# Designing a minibinder against Culex pipiens protein kinase C

This site on protein kinase C from the Culex pipiens complex mixes aromatic side chains, loop backbone and charges of both signs. A binder has to cover nonpolar surface while supplying partners for the polar groups it shields from water.

Target sequence, possibly a single domain: MEYLNGGDLMFHIQASGRFTEDRARFYAAEIVSGLKFLHRKGIVYRDLKLDNVLLDYDGHVRIADFGMCKLEIYLDRLADSFCGTPDYMAPEIIKGQKYNQAVDWWSFGVLVYEMLVGQSPFSGCDEDELFWSICNEIPWFPHFLSKESLKLLQSLLEKDAGIRLGCLNTGEEENDIKYHPFFDRIDWKALERRQLEPPFKPQ

Starting binder, 80 residues: DEEEAMEELFDILEKYLDKDPEELLEIVEEYGEKHGLDPELVEEILDFLEYMANRPRQRRRFAGFREYILRRVRRRRRQR

This is the structural model for those sequences.
Amino acid sequence: MEYLNGGDLMFHIQASGRFTEDRARFYAAEIVSGLKFLHRKGIVYRDLKLDNVLLDYDGHVRIADFGMCKLEIYLDRLADSFCGTPDYMAPEIIKGQKYNQAVDWWSFGVLVYEMLVGQSPFSGCDEDELFWSICNEIPWFPHFLSKESLKLLQSLLEKDAGIRLGCLNTGEEENDIKYHPFFDRIDWKALERRQLEPPFKPQ
Amino acid sequence: DEEEAMEELFDILEKYLDKDPEELLEIVEEYGEKHGLDPELVEEILDFLEYMANRPRQRRRFAGFREYILRRVRRRRRQR
Repeated sequence: MEYLNGGDLMFHIQASGRFTEDRARFYAAEIVSGLKFLHRKGIVYRDLKLDNVLLDYDGHVRIADFGMCKLEIYLDRLADSFCGTPDYMAPEIIKGQKYNQAVDWWSFGVLVYEMLVGQSPFSGCDEDELFWSICNEIPWFPHFLSKESLKLLQSLLEKDAGIRLGCLNTGEEENDIKYHPFFDRIDWKALERRQLEPPFKPQ
Repeated sequence: DEEEAMEELFDILEKYLDKDPEELLEIVEEYGEKHGLDPELVEEILDFLEYMANRPRQRRRFAGFREYILRRVRRRRRQR
């Protein structure tokens, strides 16, 4: 078992307050690659959060801790267990609905929001109020967000799983998250081969 | 000291959250200029107050935002 001693993204957000868009884009792209790999193998991760994204010594990230994963889930098969970390739970999980990989894209939206803004998009003084916020409230989208960041966050934090980015099964390239304008500067082949230079090196 | 001034601003804003949103914006602008607060933080406070103006549950969101801003002020202080 190898530890990544670069810390997790929660530690780094607490240290920096929030990330630049370029830094957030790089981590977001590596997380997208990891989620797509898991989803192709029929795995729903269900616990994506800053604490589960680990930074290595070179500045690359990976998704950790598979304890809440659900196997053999595809877009046309559904799961029904209530699980995840409350701040990152998709509305369909909270409502007790059956769900698929779209829950990971919701959690990804929360994570990207935290990287770009520096705080959670939803809040409450207890779990019931937090769940109500997740299901019913529109987050604050600060004016400092770029147009592409705003559009990405709105598409990921879409409360209707059926139209949320990442799980639209239309066959159209523009509905694949990798082709969202937020990622226009990412060379996905180079990123997936770990050939892109990370924007931050620990230490 | 900017941290103390920012805390005082948030104390004022908490007392008057029920006021006309334009009055809150004016308070932030005048206080920020008087005490030399970081313009970037002032703009974010104004932005957030406009967001809250249309929300019925302002107090819950305000406490989280207060801590968010204060953490950024404290972070800058440590860098000096």

All structures and binding outcomes here are predictions, with no experimental measurements behind them. Each mutant is made from, and compared with, the working design, the best so far. Residues belong to the binder unless marked as the target's.

## Helices 3 and 4 around target Trp140

Glu44Lys+Phe65Ser replaces a glutamate that pairs with target Arg18 and touches target Phe144, and a ring resting on target Trp140. The mutant is predicted to perform far worse than the working design. No reliable binding geometry emerges; charge repulsion and lost aromatic packing are both plausible causes.

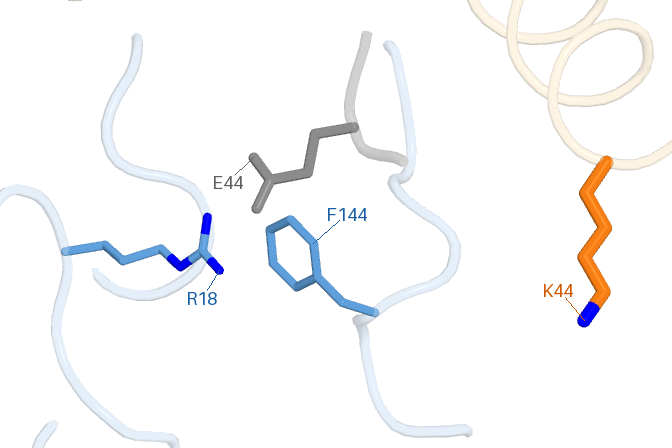
Glu44Lys overlaid on the earlier pose near target Arg18 and Phe144, with the old side chain gray, the new one orange and target residues blue. In every panel, a dashed line is a polar contact in that particular model; the text goes by what most predictions agree on, which may be fewer bonds.

In Asp47Ile+Glu50Ala+Tyr51Phe, the original aspartate hydrogen-bonds to target Trp140 and the target His143 backbone, while Glu50 grazes that histidine. Tyr51 bonds to the target Ile138 backbone and lies against target Pro139 and Trp140. This mutant loses heavily on predicted affinity. Its placement is uncertain, perhaps because the new side chains cannot hydrogen-bond.

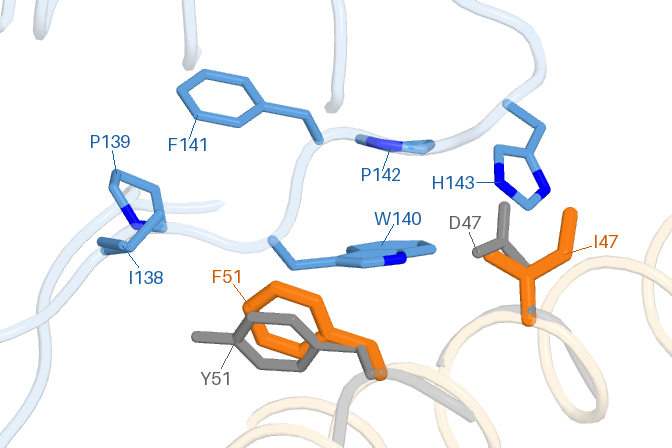
Asp47Ile+Tyr51Phe overlaid on the earlier pose along target Ile138 to His143.

Asp47Val+Arg60Val changes the same aspartate and an arginine paired with target Glu129. It leaves the modelled hold far looser, with no dependable pose. Valine presumably cannot stand in for one or both polar contacts.

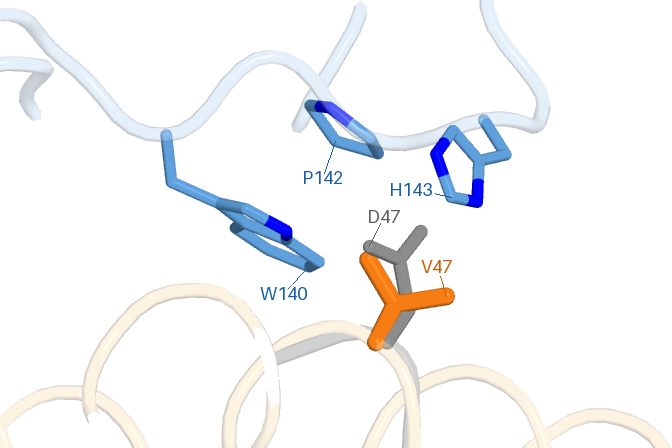
Asp47Val overlaid on the earlier pose beside target Trp140, Pro142 and His143.

Tyr51Met+Tyr68Glu alters Tyr51 along with Tyr68, which covers target Val117 to Gln119 and hydrogen-bonds to target Arg18 and the target Val117 backbone. One would expect far weaker binding. The complex is poorly defined, probably reflecting the loss of rings that both pack and hydrogen-bond.

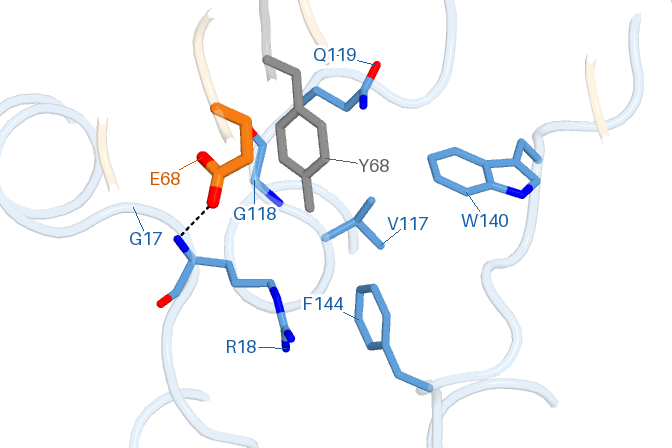
Tyr68Glu near target Arg18, Val117 and Gln119.

Tyr51Glu+Arg57Phe+Tyr68Lys replaces both tyrosines and a loop arginine lying on target Trp132. It is worth a look because it severely impairs predicted binding. No clear pose results, and flexible, charged side chains may be poor substitutes for the tyrosines.

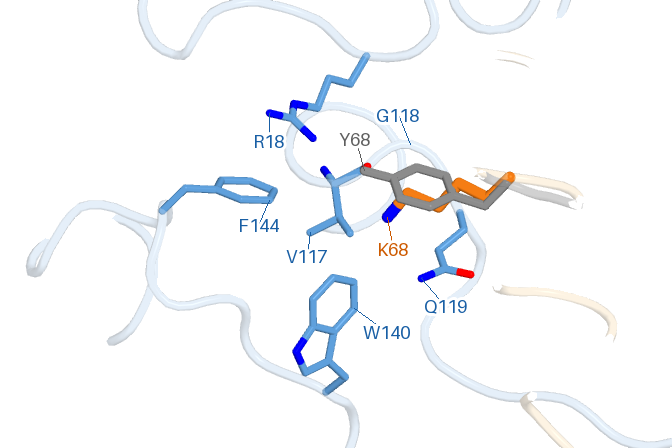
Tyr68Lys overlaid on the earlier pose near target Arg18, Val117 and Gln119.

Phe48Pro+Arg71Ala changes a ring against target Trp140 and an arginine that just reaches target Gly118. The mutant performs far worse in prediction and cannot be placed reliably. Proline probably distorts helix 3 as well as removing the ring.

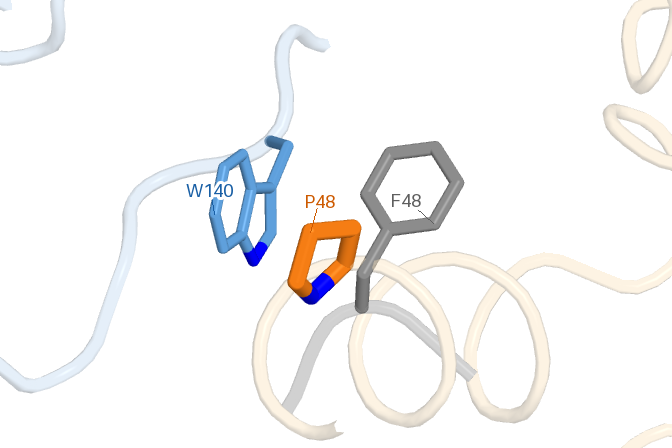
Phe48Pro overlaid on the earlier pose beside target Trp140.

Tyr51Leu+Arg55Met+Tyr68Val replaces the two tyrosines and a loop arginine skimming target Ile138. It loses on computed affinity by a wide margin. No convincing complex forms, suggesting that hydrophobicity alone does not reproduce what the tyrosines offer.

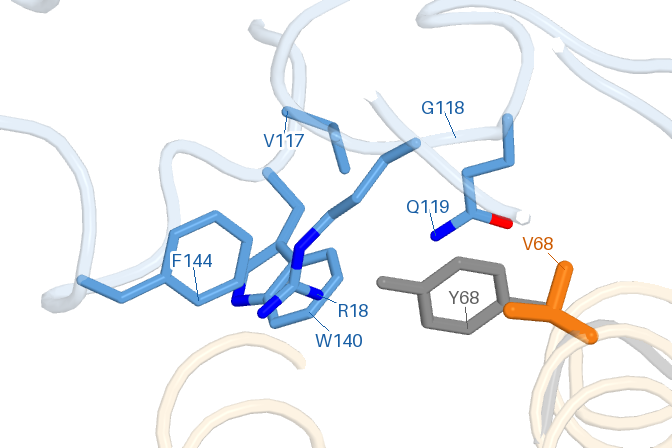
Tyr68Val overlaid on the earlier pose near target Val117, Gln119 and Trp140.

## The target's Gln119 to Cys125 loop and nearby acids

Glu44Thr+Gly64Arg, still made from the starting binder, changes the salt-bridge partner of target Arg18 and a helix 4 glycine scarcely meeting target Gln119. It leaves the predicted hold tighter and becomes the working design.

Thr44 now touches target Trp140, while Arg64 lies along target Gln119 and Ser123, hydrogen-bonding to the former and to the target Ser120 backbone. Arg75 gains contact with target Gly17, and Tyr68 loses its bond to target Arg18. The long arginine plausibly fills space that glycine leaves empty, though either replacement could drive the gain.

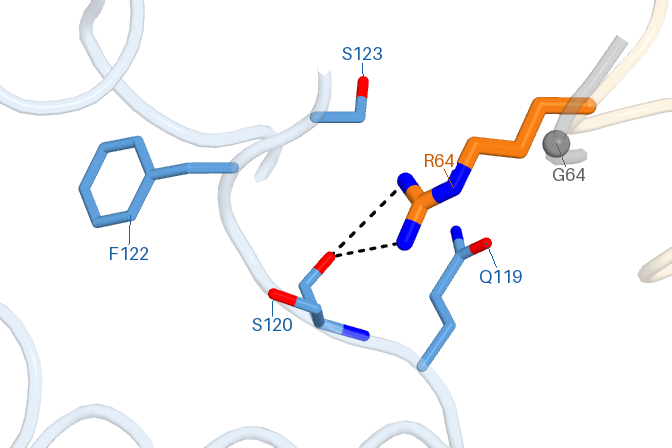
Gly64Arg beside target Gln119, Ser120 and Ser123.

Arg55Asp+Arg61Gln alters the slight contact with target Ile138 and a salt bridge to target Glu137. The mutant is expected to bind far more weakly, and its pose is unresolved. A shift toward negative charge may suit this acidic patch poorly.

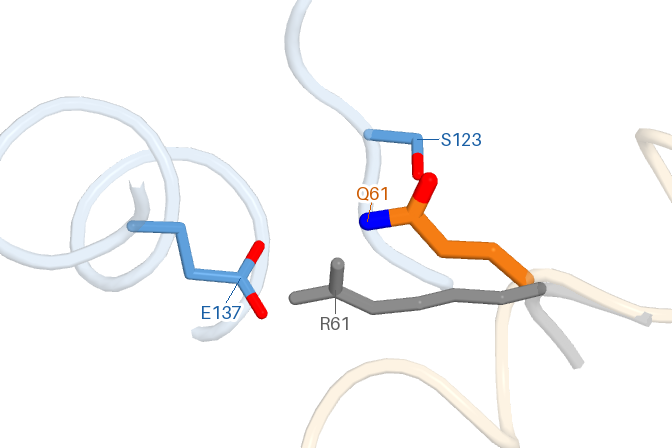
Arg61Gln overlaid on the earlier pose near target Ser123 and Glu137.

Arg60Phe+Tyr68Trp replaces an arginine contacting target Cys125 and Glu129, and the tyrosine now covering target Val117 to Gln119 and Trp140. The pair merits attention because it improves predicted binding, and it is carried forward.

Phe60 lies across target Ser123 to Cys125. Trp68 keeps the backbone bond to target Val117 and extends to target Phe144. Arg57 gains a bond to the target Ser123 backbone, while Glu40 loses its salt bridge to target Arg18. Broader aromatic packing seems to outweigh the lost ion pairs.

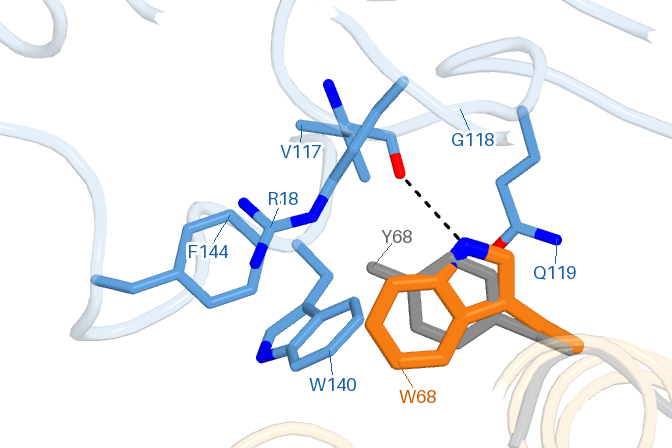
Tyr68Trp among target Val117, Trp140 and Phe144.

Arg64Thr+Arg78Phe changes one arginine now hydrogen-bonded to target Ser123 and another with no lasting contact. Predicted performance is far worse than the working design's. No trustworthy pose remains, possibly because threonine is too short to reach the loop.

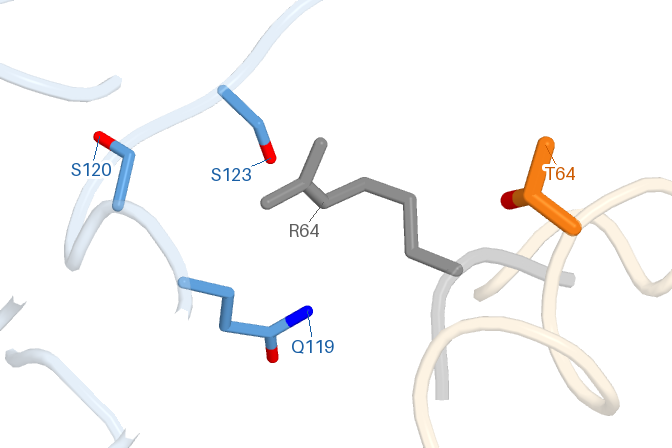
Arg64Thr overlaid on the earlier pose near target Gln119, Ser120 and Ser123.

## The flanks at target Ile138 and Gln14 to Arg18

In Tyr51Phe+Arg55Phe+Arg75Asn, the original tyrosine bonds to the backbone of target Ile138 and Trp140, and Arg55 brushes that isoleucine. Arg75 bonds to the target Gln14 backbone and rests on target Ser16 and Gly17. The mutant loses badly on predicted affinity.

Phe51 keeps its packing without the hydrogen bonds, whereas Asn75 keeps its bond without the packing. Trp68 shifts its backbone bond to target Gly118. New contacts, including Phe55 against target Ile138, apparently fail to compensate.

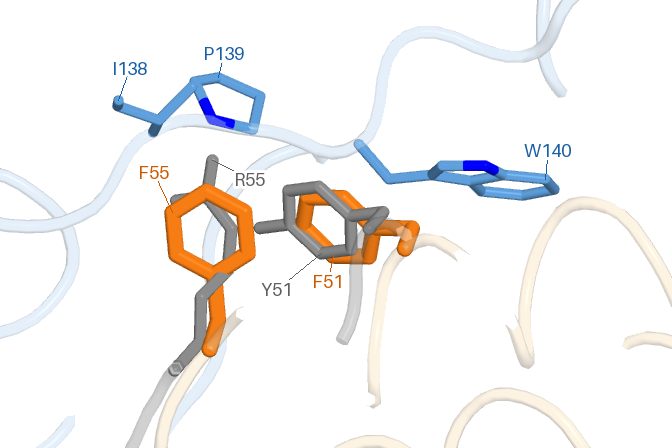
Tyr51Phe+Arg55Phe beside target Ile138, Pro139 and Trp140.

Arg72Asn+Arg76Asp replaces an arginine close to the like-charged target Arg18 and another without a steady partner. The modelled hold stays about as it was, and the mutant is not kept. Neither new residue engages the target, although Thr44 gains a bond to target His143. The repulsion may cost little.

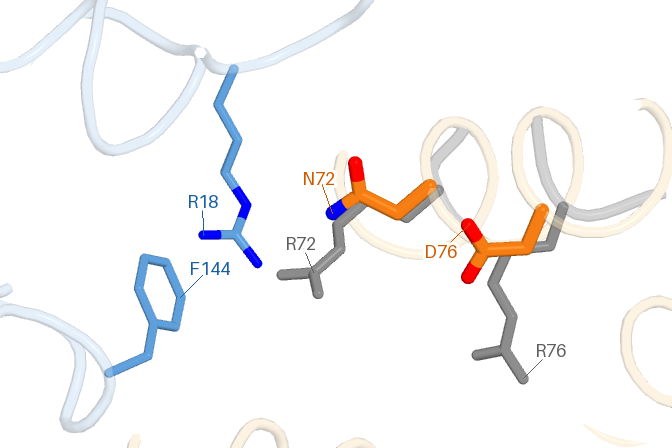
Arg72Asn+Arg76Asp with target Arg18 and Phe144.

Trp68Asn+Arg71Asn+Arg75Tyr changes the ring touching target Val117, Gln119, Trp140 and Phe144, an unengaged arginine, and the partner of target Gln14. One would expect much weaker binding.

Asn68 contacts only target Gly118, Asn71 makes glancing contacts, and Tyr75 rests on target Ser16 without the backbone bond. Arg57 also loses its links to target Ser123 and Glu137. Removing the large ring is a likely cause, though it is not isolated.

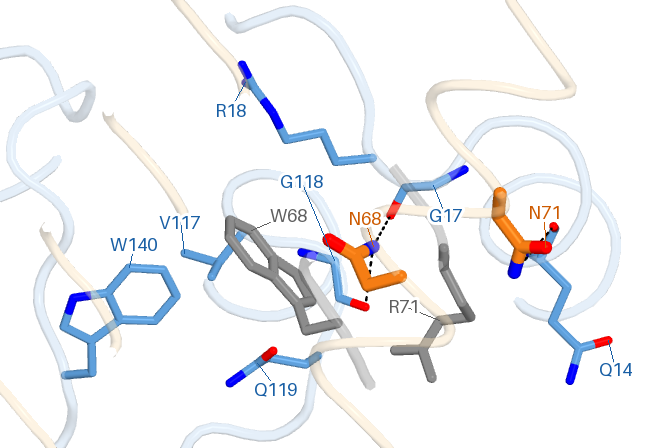
Trp68Asn+Arg71Asn near target Gln14, Val117, Gly118 and Trp140.

Glu26Arg+Tyr51Trp+Arg61His replaces a noncontacting helix 2 residue, the tyrosine on target Pro139 and Trp140, and the arginine paired with target Glu137. It is of interest because it improves computed binding, and it becomes the working design.

Trp51 retains the packing and bonds to the backbone of target Ile138 and Pro139. His61 hydrogen-bonds to target Glu137, Pro56 meets target Trp132, and Arg26 has no steady contact. A larger ring that still donates a hydrogen bond may help, but the credit cannot be apportioned.

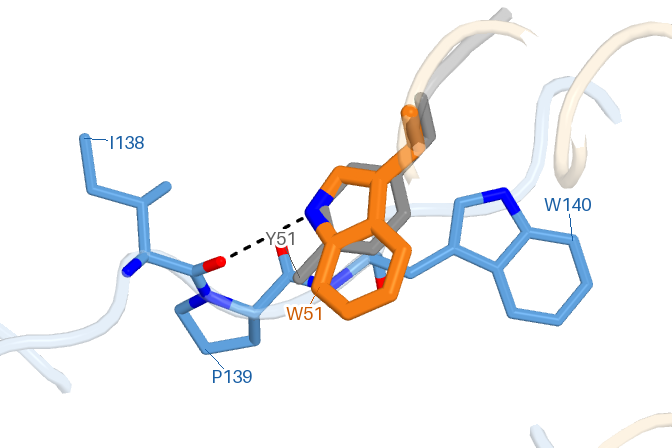
Tyr51Trp beside target Ile138, Pro139 and Trp140.

## The periphery of the interface

Leu46Lys+Leu70Met changes residues in helices 3 and 4 that make no stable target contact. The mutant is predicted to perform on a par with the working design and is not kept. The new side chains also stay clear of the target, which probably explains the tie.

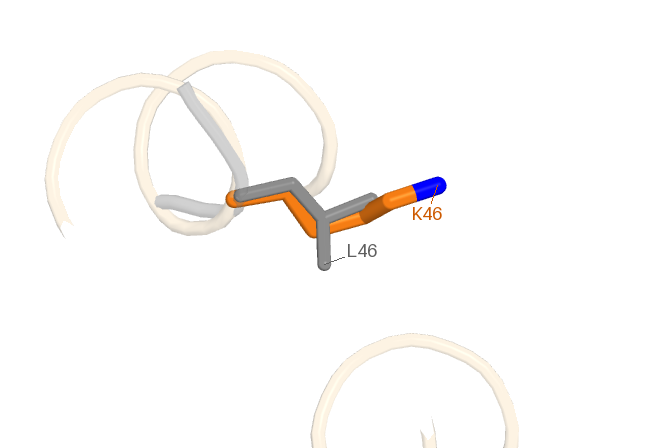
Leu46Lys, with no target residue near enough to draw.

Lys34Glu+His35Arg+Arg72Asn alters two noncontacting helix 2 residues and the arginine lying against target Arg18. It roughly ties on predicted affinity, so the working design stands. Asn72 only grazes target Arg18, and Glu40 and Glu43 gain contacts with target His143, apparently to little net effect.

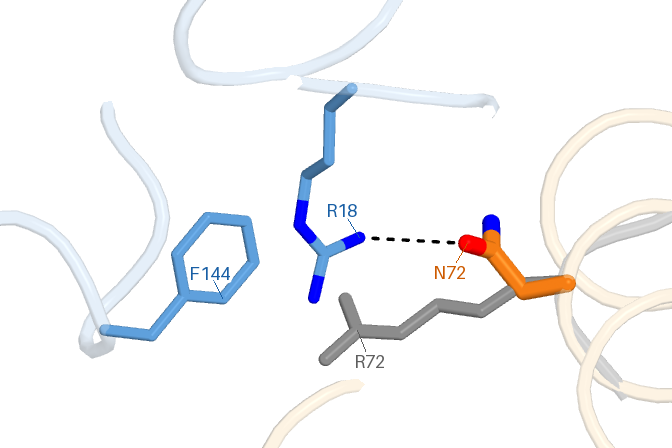
Arg72Asn with target Arg18 and Phe144.

## The whole interface

The best design carries Glu26Arg+Glu44Thr+Tyr51Trp+Arg60Phe+Arg61His+Gly64Arg+Tyr68Trp. It is predicted to bind far better than the start, with a confidently modelled interface.

Final sequence: DEEEAMEELFDILEKYLDKDPEELLRIVEEYGEKHGLDPELVETILDFLEWMANRPRQRFHFARFREWILRRVRRRRRQR

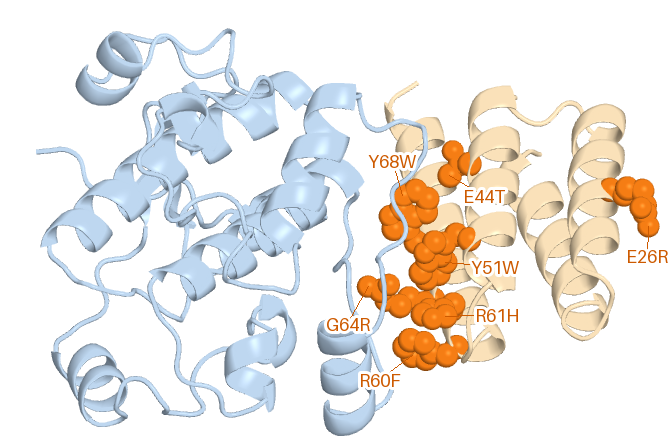
The final complex, with the target pale blue, the binder pale orange and side chains that differ from the start as orange spheres.

Every mutant combines replacements, so preferences at single positions are inferences. The predictions favor surrounding target Trp140 with Thr44, a hydrogen-bonding Asp47 and aromatic rings at binder positions 48, 51, 65 and 68. At 51 and 68 they favor rings that also donate a hydrogen bond to target backbone, with tryptophan in the best design.

Around this core, they favor Phe60 and a long Arg64 along the target's Gln119 to Cys125 loop, Arg57 and His61 facing the target's acids, and Arg75 against target Gln14 to Gly17. Binder positions 34, 35, 46, 70, 72 and 76 tolerate the replacements tried.

The predictions disfavor aliphatic residues at 47, proline at 48, nonaromatic residues at 51, 65 or 68, phenylalanine at 51, a short side chain at 64, and Asp55 combined with Gln61.